The surface covered by the binder lay across helices and neighbouring loops of a DUF1433 domain-containing protein from Listeria booriae, mixing charged side chains with nonpolar ones. The binder was a nanobody, numbered here sequentially along its chain rather than by an antibody scheme.

Target sequence: MHNKNVEEEAYWDKQKERITLFLKYNYEGVDKITFEDTYKLPTGTVGIDGYVNDDKELDFSADIDSGMNFEAGGSTSAKLADMSKKEYRVKKKTVSDILKENNSINN

Starting nanobody: QVQLVESGGGLVQAEGSLRLSCLVSGDIDDDYSLGWYRQAPGKQREFVARIFVADITDYADSVRGRFTISKDNSKKTLYLQMGSLQPEDTAVYYCRLLQSRIYWGQGTQVTVSS

Modelled complex:
């Protein structure tokens, strides 16, 4: 029980950080992210809902394929979608692509 | 094997400033995040700030506008510039690396007097 909670907490910490990077990279004006409930779908997909900038109309669902880390899956409200950066309106950059295209502390 | 060593803590007057440093050593993959957390006596450890690639940063609401996180990749060092410090900022500050697992530093004490 205790070890399971620690492992689950670490898993969602990592996904929340990846979702934060995704939102701030692909959208303009994203300052604060509030995460709400997690969910599991029958397909094995898990995810988490949230909203940005203390505005529940700027809401999102972030979907994570079974056994994977968050990349770009899920949905956004129309209001949040309107905040997409111009170059990412049609296709959002995945977290893996953002990381690959930018420097790490080792570089 | 990763090690994180914080420094720069101390005693400072309210409205003062401090800069914390965290030296990161060991094998770090490309899928990581670096951040600062703090723990006041009797409270749970709470998020303060984190930094991603492309200079993208994220802050707790309580420190937004007052604290600035940065890194120097050549020195493998994470920084936290703390301004407009208040007594409620008093805590042990921890550097955290999240990659395949979570790594914590030993912490550095910051005490803000009124």
């Amino acid at each position: 029980m205790h070890n399971k909670n620690v492992e689950e907490e670490a898993y969602w910490d990592k996904q929340k950080e990846r979702i934060t990077l995704f939102l701030k990279y692909n959208y303009e004006g994203v300052d604060k992210i509030t995460f709400e409930d997690t969910y599991k779908l029958p397909t094995g997909t898990v995810g988490i809902d949230g909203y940005v900038n203390d505005d529940k109309e700027l809401d999102f669902s972030a979907d994570i394929d079974s056994g994977m880390n968050f990349e770009a899956g899920g949905s956004t409200s129309a209001k949040l979608a309107d905040m997409s950066k111009k170059e990412y309106r049609v296709k959002k950059k995945t977290v893996s692509d953002i990381l690959k295209e930018n420097n790490s502390i080792n570089n | 094997q990763v090690q994180l060593v914080e420094s720069g803590g101390g005693l400072v007057q309210a409205e003062g400033s401090l800069r914390l440093s965290c030296l990161v050593s060991g094998d770090i993959d490309d899928d990581y995040s670096l951040g600062w957390y703090r723990q006041a006596p009797g409270k749970q450890r709470e998020f303060v700030a984190r930094i991603f690639v492309a200079d993208i940063t994220d802050y707790a609401d309580s420190v937004r506008g007052r604290f600035t996180i940065s890194k120097d990749n050549s020195k493998k060092t994470l920084y936290l510039q703390m301004g407009s410090l208040q007594p409620e900022d008093t805590a042990v500050y921890y550097c955290r690396l999240l990659q395949s697992r979570i790594y914590w530093g030993q912490g550095t004490q910051v005490t803000v007097s009124s």

All structures and outcomes below were computer predictions, not laboratory measurements. Each design was made from, and compared with, the best one so far, called the reference. Mutations were always in the nanobody and were carried forward only when a design became the reference.

## Design 1: positions 31 and 50

D31→Y/R50→I removed charges from CDR1 and CDR2. Nanobody D31 had formed salt bridges with target K14 and R18, and R50 with target E17. The design ranked far worse. No reliable binding mode emerged; lost charge pairing was a plausible cause, though neither mutation was tested alone.

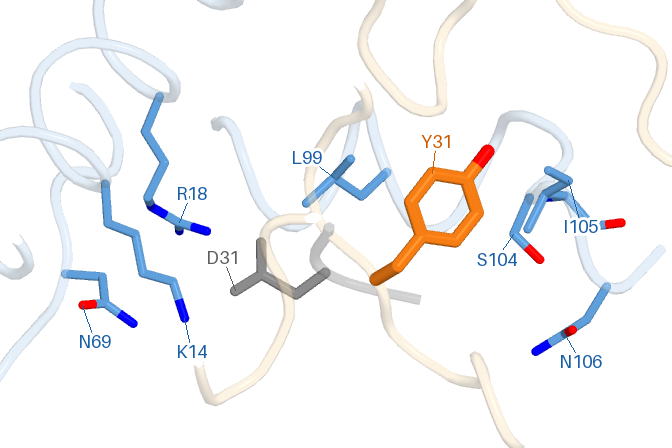
D31→Y overlaid on the earlier pose near target K14, R18 and L99, with the old side chain gray, the new one orange and target residues blue. Each close-up shows one of several predicted models, with close polar atoms joined by dashes; the discussion ignores those that don't recur across predictions.

## Design 2: positions 32 and 52

In Y32→L/F52→Y, the CDR1 tyrosine had rested against target S104 and I105, and the CDR2 phenylalanine against target E17, T20 and L21. This pair was predicted to stabilize the complex and became the reference. Y52 kept the same neighbours, whereas L32 faced target E17, R18 and L99. Nanobody D31 gave up its salt bridges, and L34 reached target I105. Nonpolar packing in a rearranged CDR1 may have outweighed the lost charge pairs.

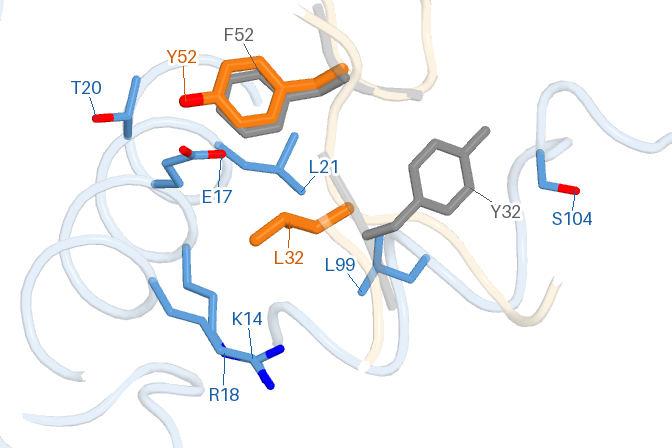
Y32→L/F52→Y among target E17, R18, T20, L21 and L99.

## Design 3: positions 29 and 52

D29→S/Y52→F replaced a CDR1 aspartate that only grazed target S104, along with the tyrosine lying on target E17, T20 and L21. Tighter binding was predicted, making this the reference. S29 had no lasting contact, F52 matched the tyrosine's contacts, and nanobody D58 gained packing on target T20. These small differences did not reveal which mutation helped.

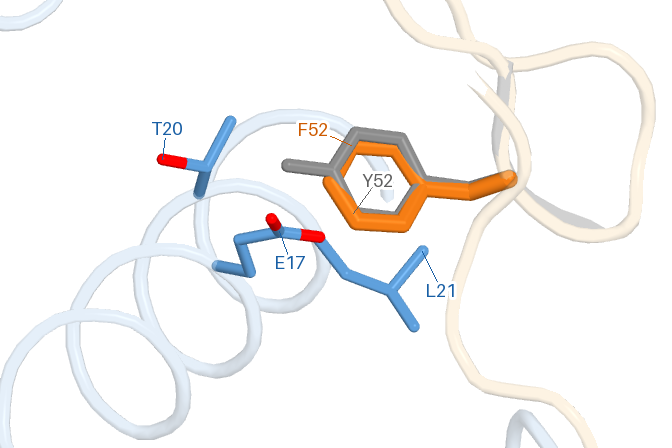
Y52→F beside target E17, T20 and L21.

## Design 4: positions 52 and 58

F52→M/D58→W altered CDR2, where F52 covered target T20 and L21 and D58 formed a salt bridge with target K24. The mutations were predicted to destabilize the complex severely. The nanobody could not be placed with confidence, perhaps because a flat ring and a complementary charge were lost together.

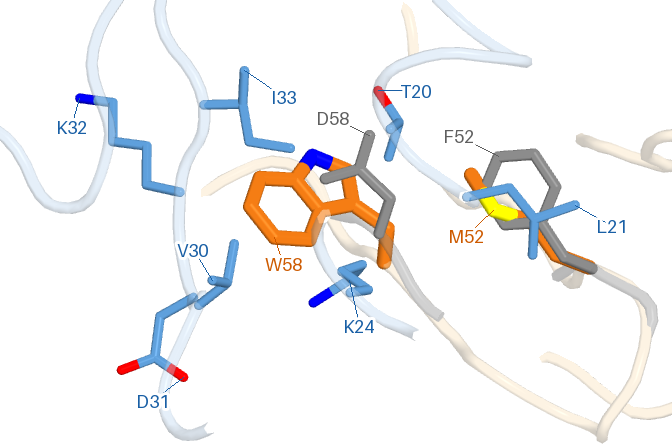
F52→M/D58→W near target T20, L21 and K24.

## Design 5: positions 32 and 52

L32→Y/F52→L exchanged the leucine on target E17, R18 and L99 and the ring on target E17, T20 and L21. It ranked worse than the reference. Y32 returned to target I105 and nanobody D31 recovered its salt bridges, while L52 fell short of target E17. Reduced packing along the helix could have come from either mutation.

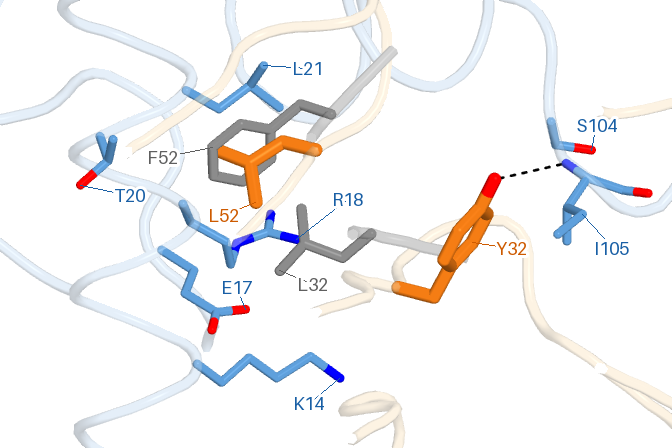
L32→Y/F52→L with target E17, R18, T20, L21 and I105.

## Design 6: positions 33 and 53

Before S33→M/V53→T, the CDR1 serine hydrogen-bonded to target E17, and the CDR2 valine touched target L21, L99 and N102. Much weaker binding was predicted. M33 lay against target E17 and R18 without the hydrogen bond, T53 retained only target N102, and nanobody L32 left target L99. Each substitution seemed to mismatch its surroundings: nonpolar beside a carboxylate, polar beside leucines.

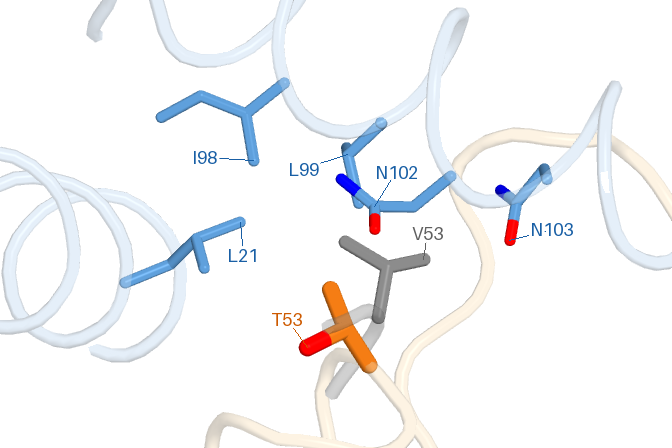
V53→T near target L21, L99 and N102.

## Design 7: position 32

L32→N put a polar amide in place of the leucine touching target E17, R18 and L99. This mutation alone was predicted to destabilize the complex greatly. N32 found no steady partner, although nanobody D31 again paired with target K14 and R18. Those salt bridges apparently could not replace the leucine's packing.

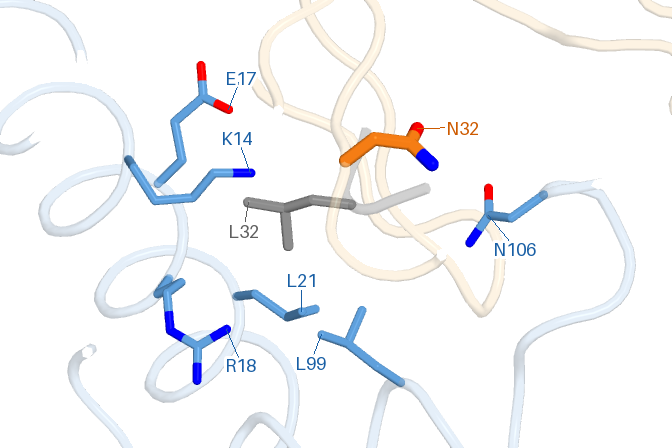
L32→N near target E17, R18 and L99.

## Design 8: positions 32 and 52

L32→I/F52→D changed the leucine against target R18 and L99 and the ring against target E17, T20 and L21. The result ranked far worse, with no dependable pose. A carboxylate beside target E17 and L21 was probably unfavourable, but isoleucine's different branching might also have mattered.

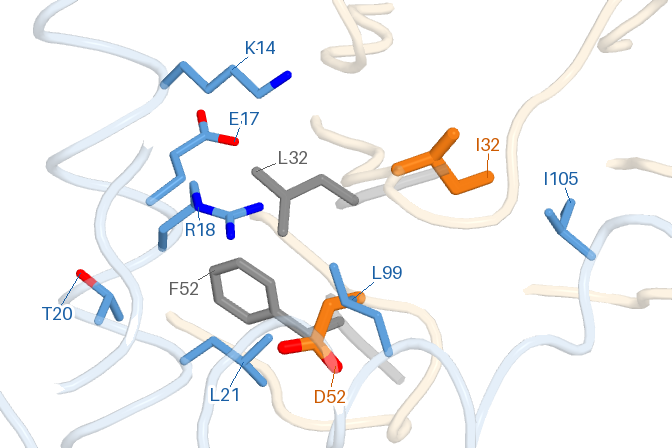
L32→I/F52→D among target E17, R18, T20, L21 and L99.

## Design 9: positions 32 and 57

L32→R/T57→I replaced the leucine on target E17, R18 and L99 and a CDR2 threonine whose backbone hydrogen-bonded to target K24. The design was predicted to bind far more weakly. I57 preserved that bond, but R32 moved to target I105. Arginine may have been unwelcome near positive target R18, although a cost from I57 could not be excluded.

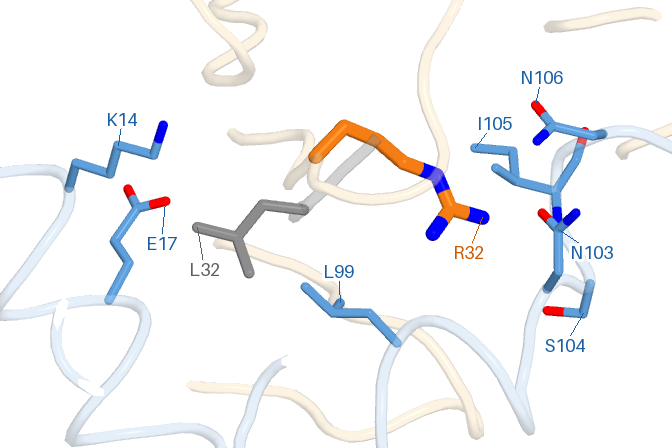
L32→R with target E17, L99 and I105.

## Design 10: positions 54 and 58

A54→G/D58→V removed a CDR2 methyl group touching target Y25 and the carboxylate paired with target K24. Strong destabilization was predicted, and the binding mode became uncertain. The missing salt bridge and a more flexible loop were both possible causes.

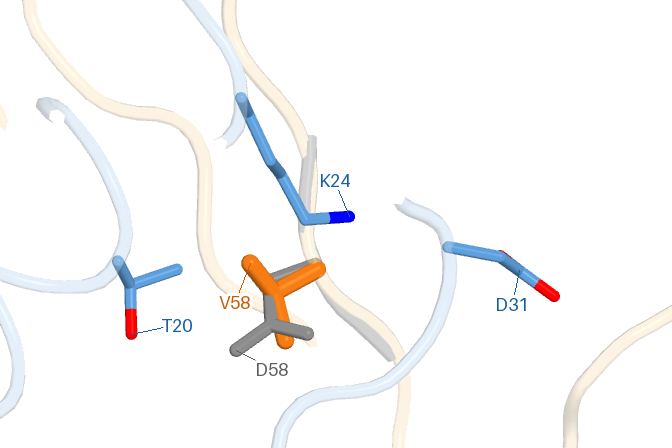
D58→V overlaid on the earlier pose near target T20 and K24.

## Design 11: positions 54 and 98

A54→V/L98→V enlarged the alanine on target Y25 and shortened a CDR3 leucine on target E17. This combination ranked worse. V54 touched target I98 instead of Y25, and V98 barely reached target K14 and E17, suggesting a poorer fit at one or both sites.

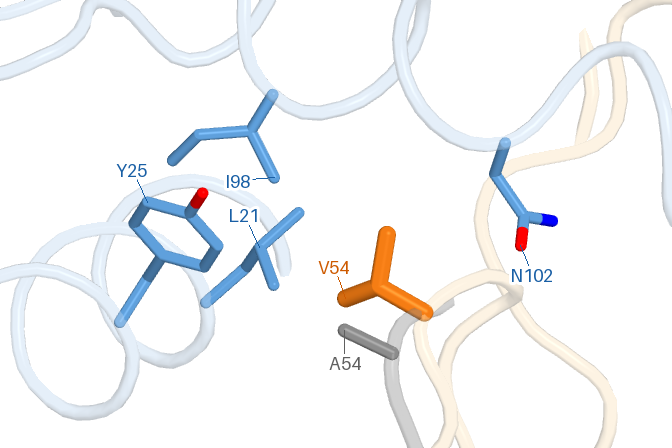
A54→V near target Y25 and I98.

## Design 12: position 98

L98→R introduced a long, positive side chain where the leucine had leaned on target E17. It was predicted to bind more tightly and became the reference. R98 lay along target D13, K14 and E17, forming salt bridges with the acidic residues. Its reach and charge likely suited this patch better than a nonpolar side chain did.

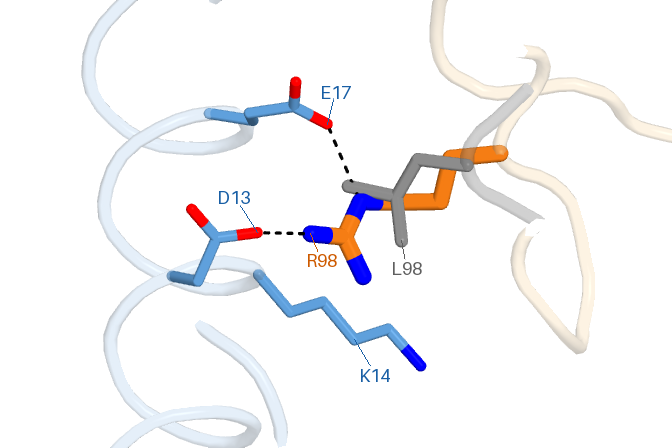
L98→R beside target D13, K14 and E17.

## Design 13: positions 53 and 102

V53→F/I102→Y added aromatic rings. The valine had nestled among target L21, I98, L99, N102 and N103, while the CDR3 isoleucine only brushed target D13. The ranking was far worse. F53 kept just target I98 and N102, and Y102 had no consistent contact. The valine's niche was possibly too small for a ring.

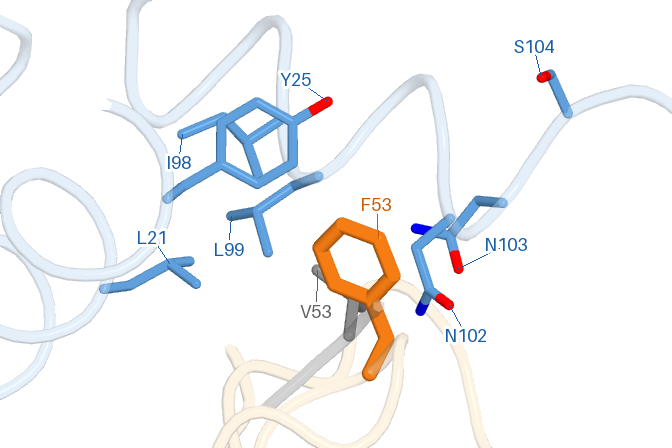
V53→F among target L21, I98, L99, N102 and N103.

## Design 14: positions 50 and 98

R50→A/R98→K replaced arginines that both paired with target E17, with R98 also reaching target D13. The complex was predicted to be greatly destabilized, and no credible pose remained. As in design 1, R50 had been removed, which suggested that it mattered but left the effect of lysine unresolved.

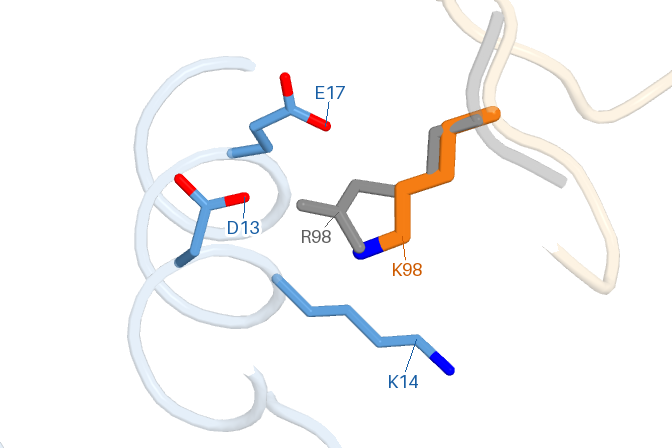
R98→K overlaid on the earlier pose near target D13, K14 and E17.

## Design 15: position 57

T57→F changed the threonine whose backbone bonded to target K24. Predicted binding was much weaker. F57 made no stable contact, and other interactions disappeared: nanobody V53 with target L21, R64 with target D31, and R98's packing on target E17. The bulky ring may have shifted CDR2 and the pose with it.

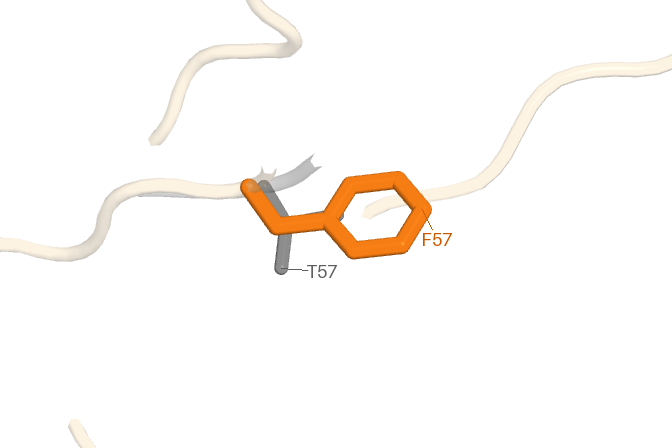
T57→F with the old binder overlaid on the new pose and no target residue close enough to draw.

## Design 16: positions 56 and 96

I56→E/R96→H altered a CDR2 isoleucine resting on target L21, K24 and Y25, and a CDR3 arginine paired with target D13 and E17. It ranked far worse and lacked a trustworthy pose. Glutamate probably suited the nonpolar patch poorly, and the shorter, largely neutral histidine was unlikely to sustain the salt bridges.

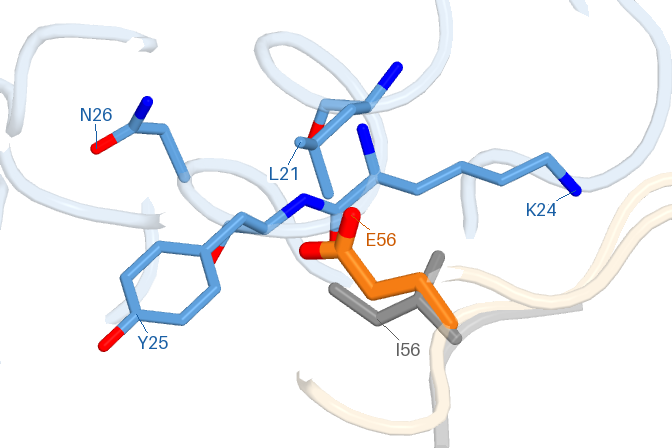
I56→E overlaid on the earlier pose near target L21, K24 and Y25.

## Design 17: position 58

D58→L substituted a similarly sized nonpolar residue for the aspartate that touched target T20 and paired with target K24. The design was predicted to bind much more weakly. L58 still touched both residues, but the salt bridge was gone, as was that between nanobody R64 and target D31. Charge therefore seemed important here, consistent with designs 4 and 10.

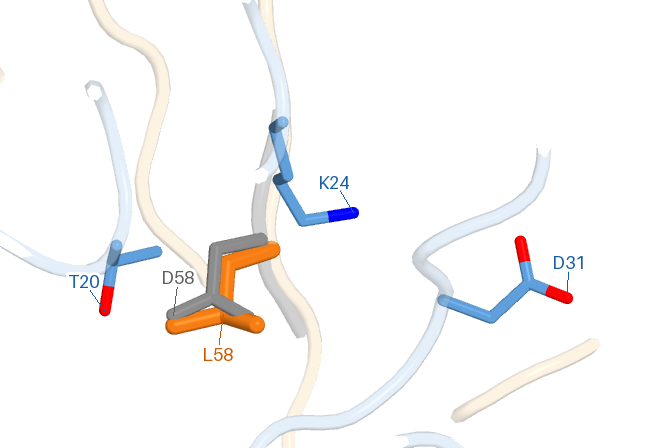
D58→L near target T20, K24 and D31.

## The final design

Design 12 was the best overall. It carried D29→S/Y32→L/L98→R, with position 52 back at phenylalanine, and ranked far better than the starting nanobody, with a confidently predicted interface.

Final nanobody: QVQLVESGGGLVQAEGSLRLSCLVSGDISDDLSLGWYRQAPGKQREFVARIFVADITDYADSVRGRFTISKDNSKKTLYLQMGSLQPEDTAVYYCRLRQSRIYWGQGTQVTVSS

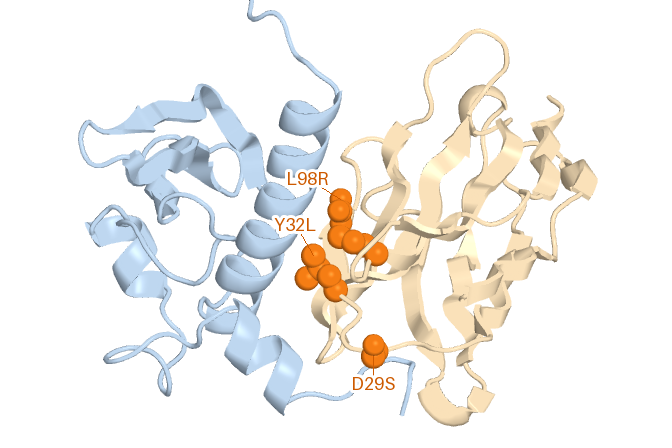
The final complex, with the target pale blue, the binder pale orange and side chains differing from the start as orange spheres.

## What the target wants

The predictions favoured complementary charges flanking a closely fitted nonpolar centre. Target D13 and E17 were met by nanobody R96 and R98, with R50 and the S33 hydroxyl also engaging E17. Target K24 was best served by an aspartate at nanobody position 58 and a backbone hydrogen bond from T57.

Between these sites, the favoured nanobody residues were leucine at 32 against target R18 and L99, an aromatic ring at 52 over target T20 and L21, and compact V53, A54 and I56 around target L21, Y25, I98 and L99. Of these, only position 32 was varied alone.

The clearest changes to avoid were asparagine at 32, a bulky ring at 57 and loss of the negative charge at 58. Paired mutations also argued against removing R50 or R96, or making the nonpolar centre more polar. Salt bridges were not all equally valuable: the best-ranked design did without those from nanobody D31, while gaining the packing of L32.